The target is TsaE, a tRNA threonylcarbamoyladenosine biosynthesis protein from Phycisphaerales.

Target sequence: MTIERTVHNEEETIALGAALGARLRAGDVLALSGELGAGKTRFVRGVAQGMGINPARVHSPTFVLVNEYTPTTDGAPPLIHIDAYRLHSADDLDALGWDRIADGSSVIAIEWVERIADALPPAALRVAIEHAAESERRIVLAWDAPSWRERLEGLACTR

Starting minibinder: MTDEEFRRISELLDKLLKELFEAQGYTVHSIKFVLPGNGDIIRVTVSVSRKNDDQEQLVRLLVRV

Here is the predicted structure of the unmutated complex.
Amino acid sequence: MTIERTVHNEEETIALGAALGARLRAGDVLALSGELGAGKTRFVRGVAQGMGINPARVHSPTFVLVNEYTPTTDGAPPLIHIDAYRLHSADDLDALGWDRIADGSSVIAIEWVERIADALPPAALRVAIEHAAESERRIVLAWDAPSWRERLEGLACTR
Amino acid sequence: MTDEEFRRISELLDKLLKELFEAQGYTVHSIKFVLPGNGDIIRVTVSVSRKNDDQEQLVRLLVRV
Repeated sequence: MTIERTVHNEEETIALGAALGARLRAGDVLALSGELGAGKTRFVRGVAQGMGINPARVHSPTFVLVNEYTPTTDGAPPLIHIDAYRLHSADDLDALGWDRIADGSSVIAIEWVERIADALPPAALRVAIEHAAESERRIVLAWDAPSWRERLEGLACTR
Repeated sequence: MTDEEFRRISELLDKLLKELFEAQGYTVHSIKFVLPGNGDIIRVTVSVSRKNDDQEQLVRLLVRV
């Protein structure tokens, strides 16, 4: 199953991320793919905003592999943002403490999932960000788990 | 690596990482070093906050020795 959206600038990328972020629950995994500069981190900043996390906090030095952000609202799940670009193997993911990270208490957003595709849970929402034109991006949301269909229903009205 | 080597490397990383994070606009609250069973990889967990944000966050990185 898939949903496809075209965004025309950075602000629209963030807004779509925020619409998705508002629908997320503890245990959800987002698997982001796309070329360098396609807007993956901007999309995650949007997701953070939709989860009640100040989007300005979604920024880190390039040597950081995992960022954990806790919203100020009681009961809201943390966002764990993983940049898999510099991971060499699945062993590096284990060394980061993947079992604790993926314990079902957090929303996890992973950039560069191509490096670790075999480690993704089958219930992950896949988010592909593709160049369409100079300033345009095509964002494809794809899933196998049926629970995503109902949760993403309202997202379609942002066309 | 030996326990002594791990301690020495961790002390050097502590100073370096504090400087690196502070240069990026963070306040460092704590740094934890773990050797997760691989003799040449150190997992580093840092508690940081930004200057204009009173919320701490945890970050992780790997250092291959």

All structures and outcomes here are computed predictions, with no measurements behind them.

## Round 1: L58A

Leu58, on the binder's third strand, packs against the target's Glu68 and pairs with it through a backbone hydrogen bond. With alanine there, the predicted hold is far looser, and no reliable pose emerges. Alanine can make the same backbone bond, so the lost side-chain packing is the likely problem.

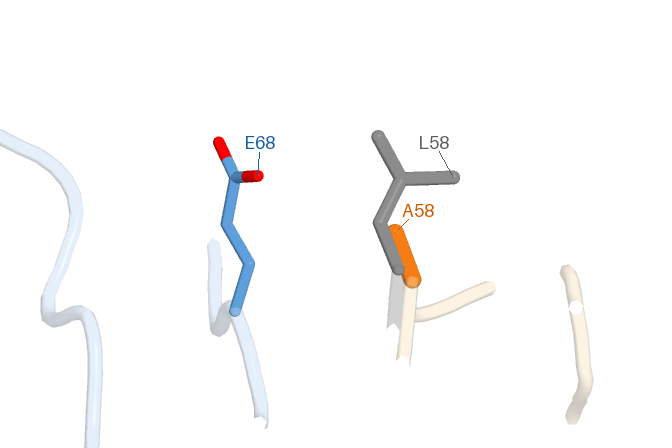
L58A beside the target's Glu68, with the old side chain gray, the new one orange and target residues blue. Throughout, dashed lines are the polar contacts of just the one model drawn; some don't hold up in repeat predictions, and the text doesn't count them.

## Round 2: R60E + R64K

The binder's Arg60 makes backbone bonds to the target's Leu65 and Val66, packs on Val66 and Ile101, and forms a salt bridge with Glu68. Its Arg64 bonds to the target's His88 and Asp92. The computed outcome is strongly negative for binding, with no dependable pose. A glutamate could repel Glu68, though the lysine may share the blame.

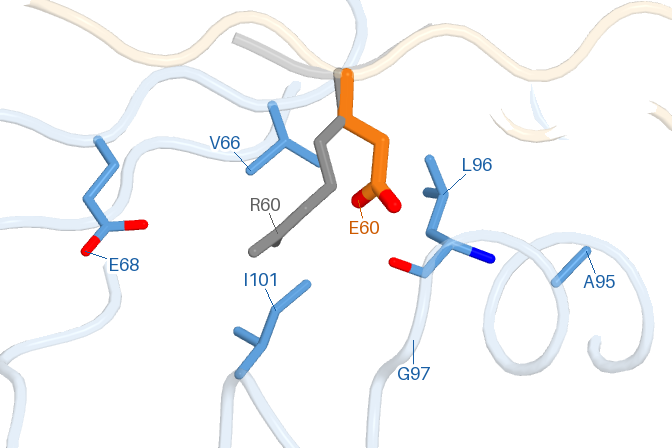
R60E overlaid on the earlier pose, near the target's Val66, Glu68 and Ile101.

## Round 3: R43V + R50T

On the binder's second strand, Arg43 hydrogen-bonds to the target's Ala95 backbone and packs on Leu96, close to the like-charged Arg100. Binder Arg50 grazes the target's His59. Against the baseline, this variant ranks lower for predicted binding.

Val43 packs on Ala95 without the hydrogen bond, and Thr50 makes no lasting contact. The binder's Pro36 and Leu62 also lose Ala95, although its Arg64 gains packing on His88. These losses may outweigh any relief from charge repulsion.

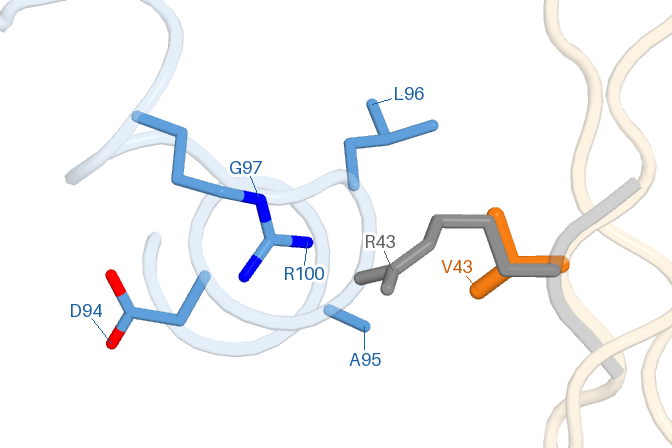
R43V near the target's Ala95, Leu96 and Arg100.

## Round 4: L62G

The binder's Leu62 nestles among the target's Leu65, Asp92, Ala95 and Leu96. The glycine variant is expected to bind far less tightly than the baseline, and its placement is uncertain. Removing the side chain probably leaves a mostly hydrophobic patch unfilled and makes the strand floppier.

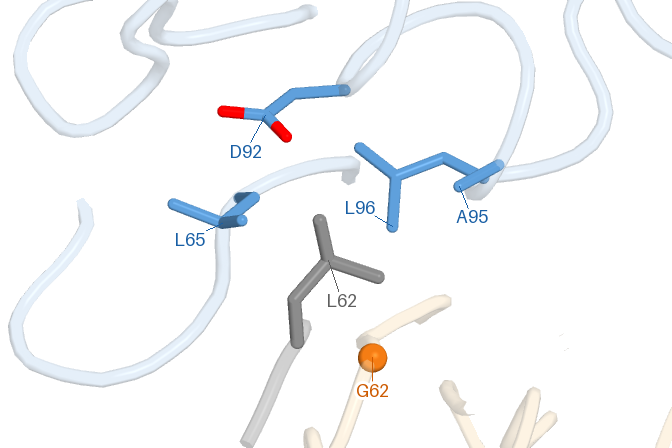
L62G among the target's Leu65, Asp92, Ala95 and Leu96.

## Round 5: I41E + R60D

Consider two acidic replacements: one for binder Ile41, which brushes the target's Asp92 and Ala95, and one for Arg60, the partner of the target's Glu68. Together they sharply worsen predicted binding and yield no trustworthy pose. Each puts negative charge near a target carboxylate, so either could be responsible.

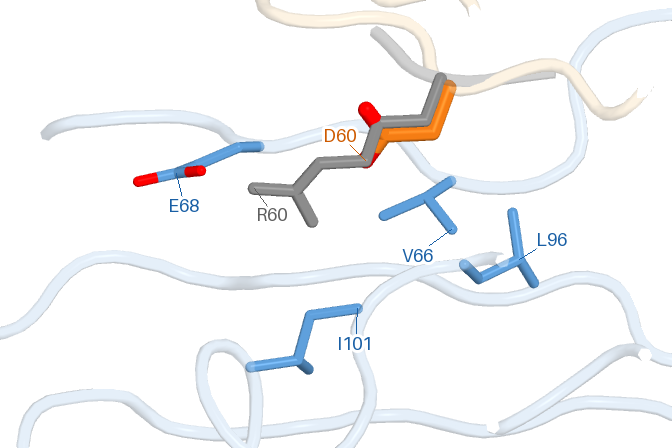
R60D overlaid on the earlier pose, near the target's Val66 and Glu68.

## Round 6: Q57R + V59I

The binder's Gln57 hydrogen-bonds to the target's Asn67 and packs on Tyr69, while its Val59 rests on the target's Val64 and Asn67. The modelled grip becomes much looser, with no settled pose. Both replacements are larger and may crowd the paired strands.

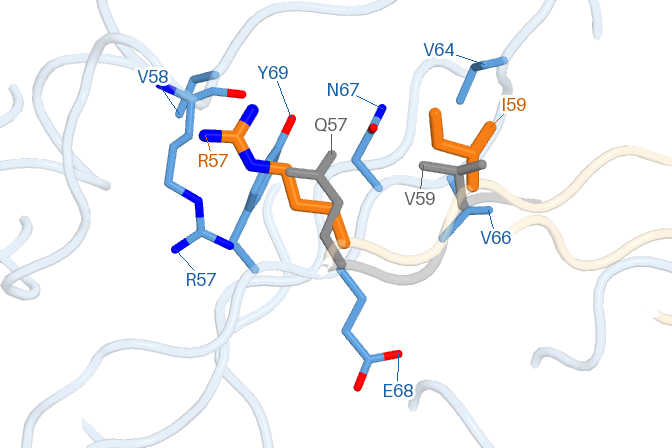
Q57R + V59I overlaid on the earlier pose, near the target's Val64, Asn67 and Tyr69.

## Round 7: L62F + R64L

Binder Leu62 fills the patch around the target's Leu65 and Leu96, and binder Arg64 bonds to His88 and Asp92. Compared with the baseline, the computed result is heavily negative, and the binder finds no convincing position. The ring may be too bulky for the patch, and leucine cannot form a salt bridge.

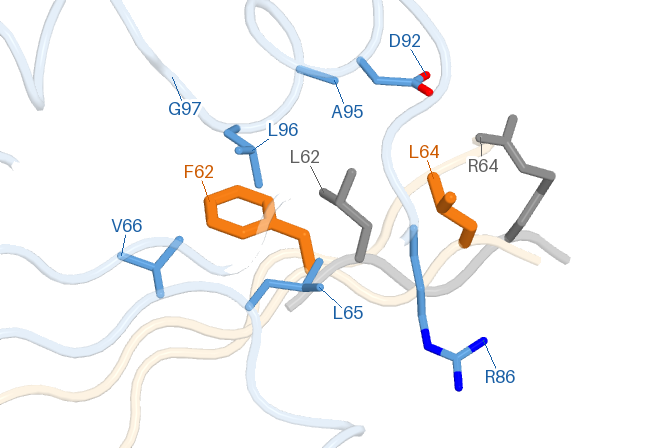
L62F + R64L near the target's Leu65, Asp92 and Leu96.

## Round 8: Q55V + R64K

Gln55, in a binder loop, packs against and hydrogen-bonds to the target's Arg57. Binder Arg64 pairs with Asp92 and His88. The variant ranks far below the baseline in predicted binding and has no reliable pose. Valine's side chain cannot hydrogen-bond, and lysine keeps arginine's charge with less reach, so both edits are suspects.

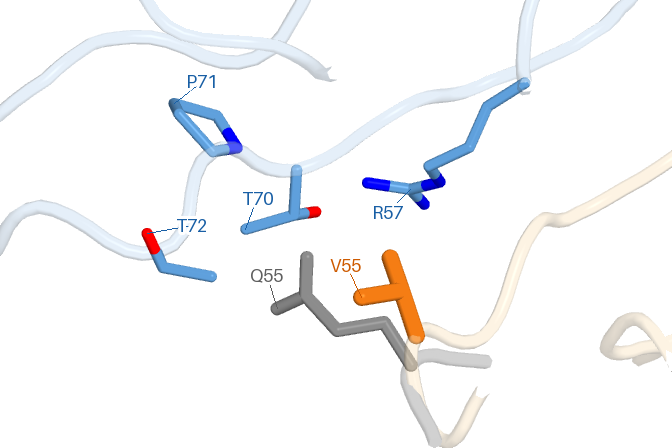
Q55V overlaid on the earlier pose, near the target's Arg57.

## Round 9: R60T

This edit alone replaces binder Arg60, with its backbone bonds to the target's Leu65 and Val66, its packing on Val66 and Ile101, and its Glu68 salt bridge. The variant is predicted to bind more tightly, and it becomes the baseline.

Thr60 keeps the backbone bonds and the Val66 packing while giving up Glu68 and Ile101. The salt bridge is evidently dispensable in the model. Threonine favors strand conformations and may steady the pairing without adding negative charge.

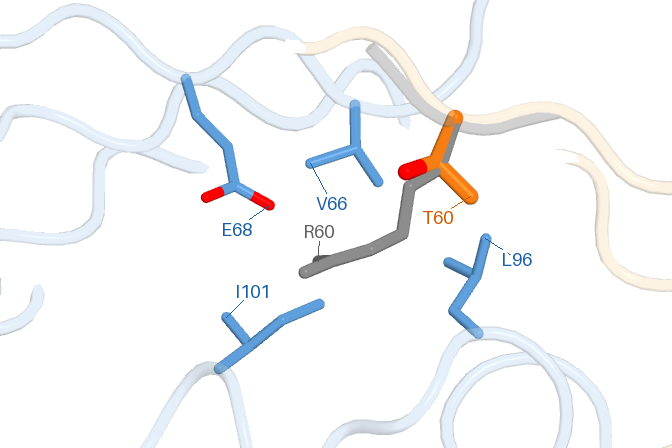
R60T near the target's Val66, Glu68 and Ile101.

## Round 10: Q24N + P36A

Take the binder's Gln24, a helix residue lying on the target's Pro61, and Pro36, a first-strand residue lying on Ala95. Editing both improves predicted binding, and the pair is carried forward.

Asn24 and Ala36 keep the same partners, and binder Arg50 gains a hydrogen bond to the target's His59 backbone. That bond may help, as may relieving a strand of its proline, but neither edit can be credited separately.

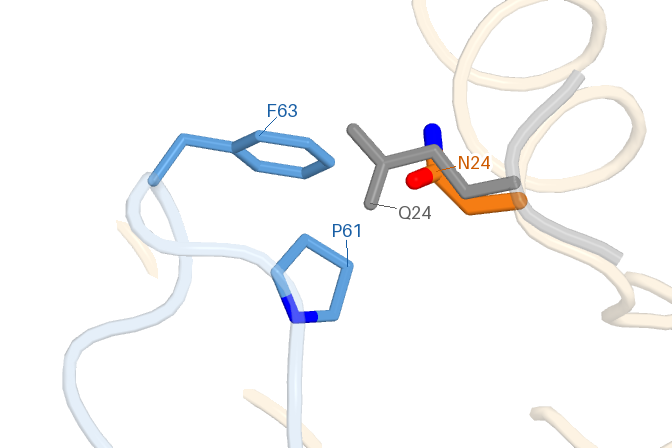
Q24N beside the target's Pro61 and Phe63.

## Round 11: N24F + R64K

In the new baseline, binder Asn24 touches the target's Pro61, and binder Arg64 forms a salt bridge with Asp92. These edits loosen the predicted hold.

Phe24 reaches both Pro61 and Phe63, but Lys64 only skims Asp92, and binder Arg50 loses its bond to His59. The extra aromatic packing apparently fails to pay for the missing polar contacts.

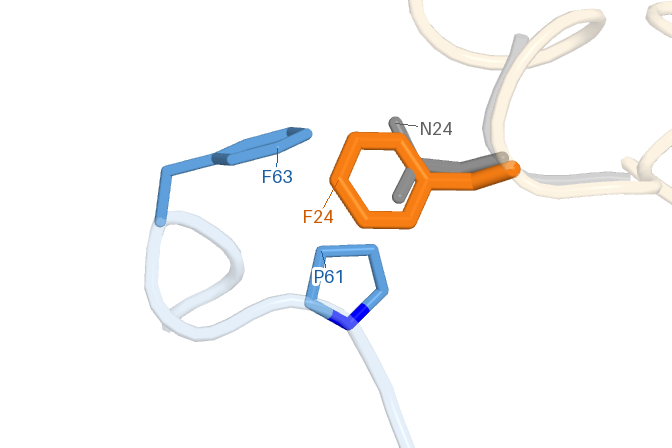
N24F beside the target's Pro61 and Phe63.

## Round 12: F21I + R64M

Phe21, on the binder's helix, packs on the target's Phe63 and Val64, while binder Arg64 pairs with Asp92. The computed effect on binding is strongly negative, leaving no credible pose. Isoleucine lacks the broad aromatic face and methionine lacks the charge, and either loss could matter.

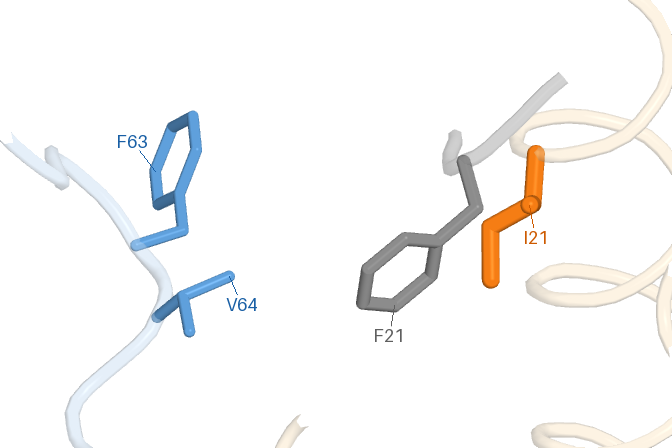
F21I next to the target's Phe63 and Val64.

## Round 13: Q57K

Binder Gln57 bonds to the target's Asn67 and lies against Tyr69. Set against the baseline, the lysine variant ranks far lower for predicted binding, with no well-defined pose. Glutamine's neutral amide can both donate and accept hydrogen bonds. Lysine only donates, and it brings positive charge toward the target's Arg57, drawbacks shared by the arginine in round 6.

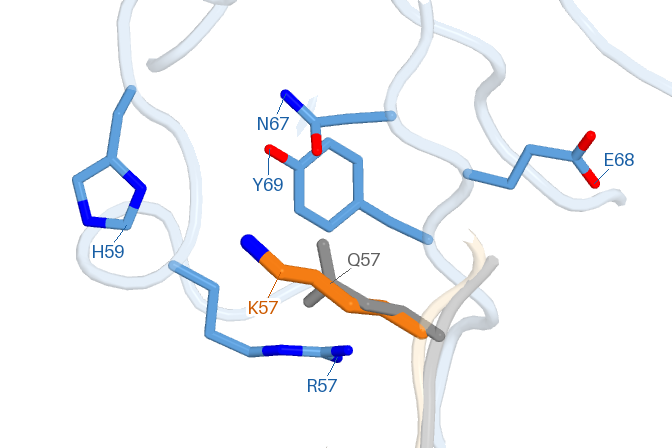
Q57K near the target's Arg57, Asn67 and Tyr69.

## Round 14: L58K + T60Y

The binder's Leu58 packs on the target's Glu68 and its Thr60 on Val66, and both make backbone bonds across the interface. This variant is expected to bind much less tightly than the baseline.

The backbone bonds survive. Tyr60 still packs on Val66 and adds a hydrogen bond to Glu68, and binder Leu62 picks up Asp92. Lys58, however, neither packs on Glu68 nor forms a salt bridge with it. That echoes round 1, although the contacts hardly explain so large a drop.

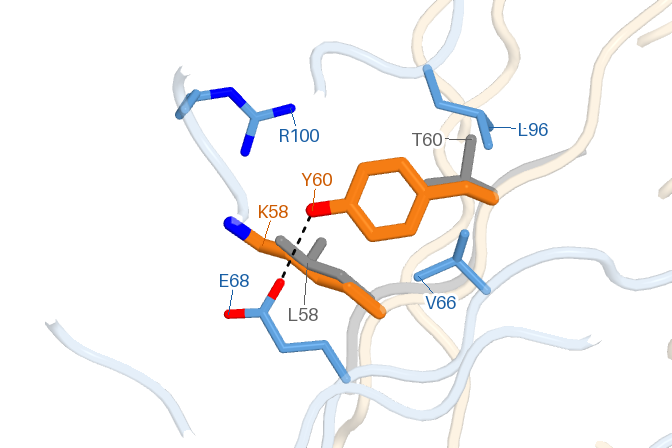
L58K + T60Y near the target's Val66 and Glu68.

## Round 15: Q57R + T60V

Here the edits fall on binder Gln57, which meets the target's Asn67 and Tyr69, and binder Thr60, which pairs with Leu65 and Val66. Predicted binding worsens greatly, and no dependable pose appears. Valine is close to threonine in shape, so the positive charge at position 57 is the likelier culprit, given round 13.

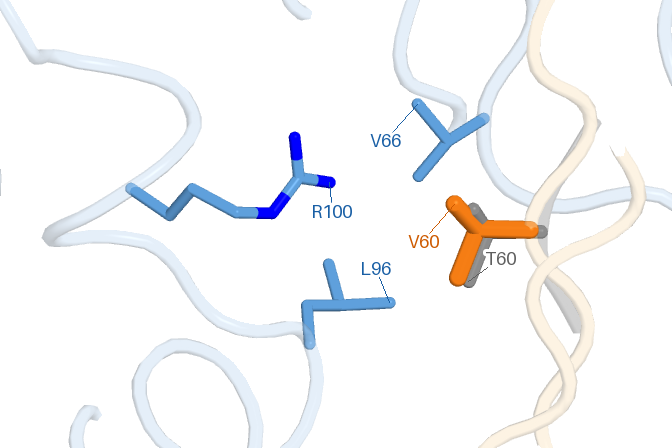
T60V near the target's Val66 and Leu96.

## Round 16: L58N + L62I

Binder Leu58 lies on the target's Glu68, and binder Leu62 now contacts Leu65, Ala95 and Leu96. With both changed, the modelled hold is looser.

Asn58 preserves the backbone bond and the packing on Glu68. Ile62 keeps Leu65 and Leu96 but loses Ala95, suggesting that its earlier branch point fits the patch less well. The asparagine may also contribute.

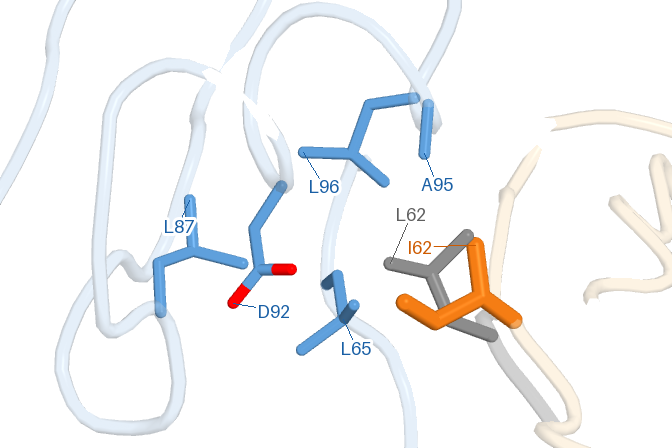
L62I among the target's Leu65, Ala95 and Leu96.

## Round 17: L62Y + R64P

The binder's Leu62 sits against the target's Leu65, Ala95 and Leu96, and its Arg64 pairs with Asp92. The computed outcome is deeply negative for binding, without a reliable pose. Tyrosine may overfill the patch, while proline removes the salt bridge and could distort the end of the strand.

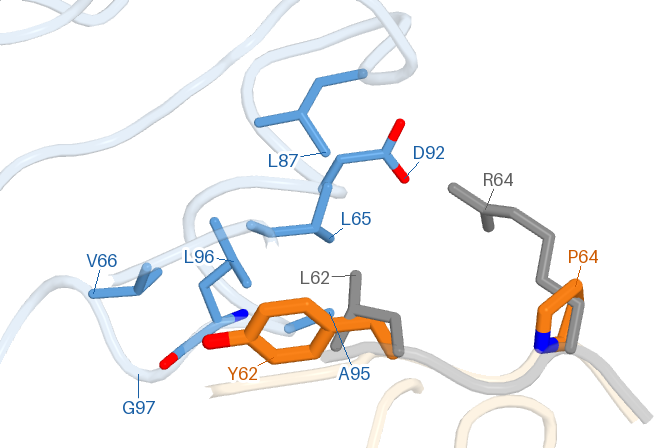
L62Y + R64P overlaid on the earlier pose, near the target's Leu65, Asp92 and Leu96.

## Round 18: L20E + V59S

Leu20, on the binder's helix, packs on the target's Phe63, and binder Val59 packs on the target's Val64. This variant ranks above the baseline for predicted binding, and both edits are kept.

Glu20 still packs on Phe63, and Ser59 holds on to Val64 while adding a hydrogen bond to Asn67. The binder's Tyr26 and Glu56 also gain hydrogen bonds, to the target's His59 and Arg57 respectively. A small hydroxyl side chain plausibly suits this partly polar spot, though Glu20 may share the credit.

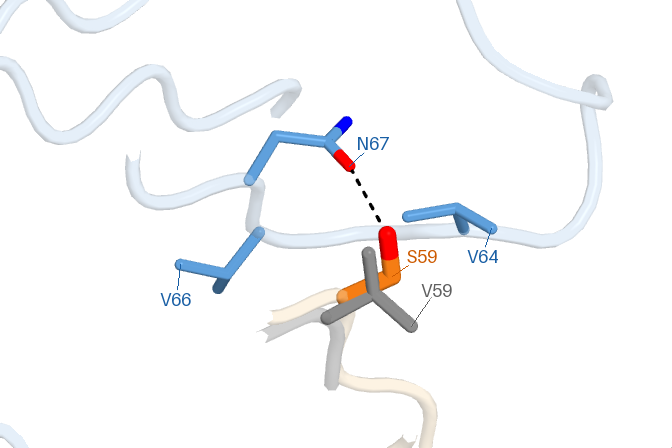
V59S near the target's Val64, Val66 and Asn67.

## What the target wants

The best design comes from round 18 and carries L20E + Q24N + P36A + V59S + R60T. It is predicted to bind far better than the start, with a confidently modelled interface.

Final sequence: MTDEEFRRISELLDKLLKEEFEANGYTVHSIKFVLAGNGDIIRVTVSVSRKNDDQEQLSTLLVRV

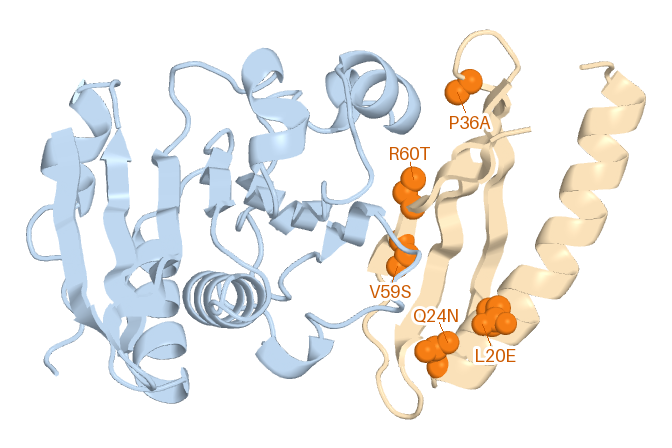
The final complex, with the target pale blue, the binder pale orange and side chains that differ from the start as orange spheres.

The predictions favor a binder strand paired with the target's Leu65 to Glu68. Along it, they prefer neutral glutamine at binder position 57 for Asn67 and Tyr69, leucine at 58 against Glu68, and small hydroxyl side chains at 59 and 60. Leucine at 62 best suits the target's Leu65, Ala95 and Leu96 patch. Arginine at 64 supplies the Asp92 salt bridge, and every variant replacing it fares worse, though always with a second edit present.

Around that strand, the favored design covers the target's Pro61 and Phe63 with Glu20, Phe21, Asn24 and Tyr26, and meets Ala95 with Ala36, Ile41 and Arg43.

The clearest things to avoid are lysine at binder position 57, alanine at 58 and glycine at 62. Paired edits also argue against arginine at 57, acids at 60 and aromatic rings at 62. In these models, keeping the strand pairing and fitting each side chain to its space seem to matter more than adding bulk or charge.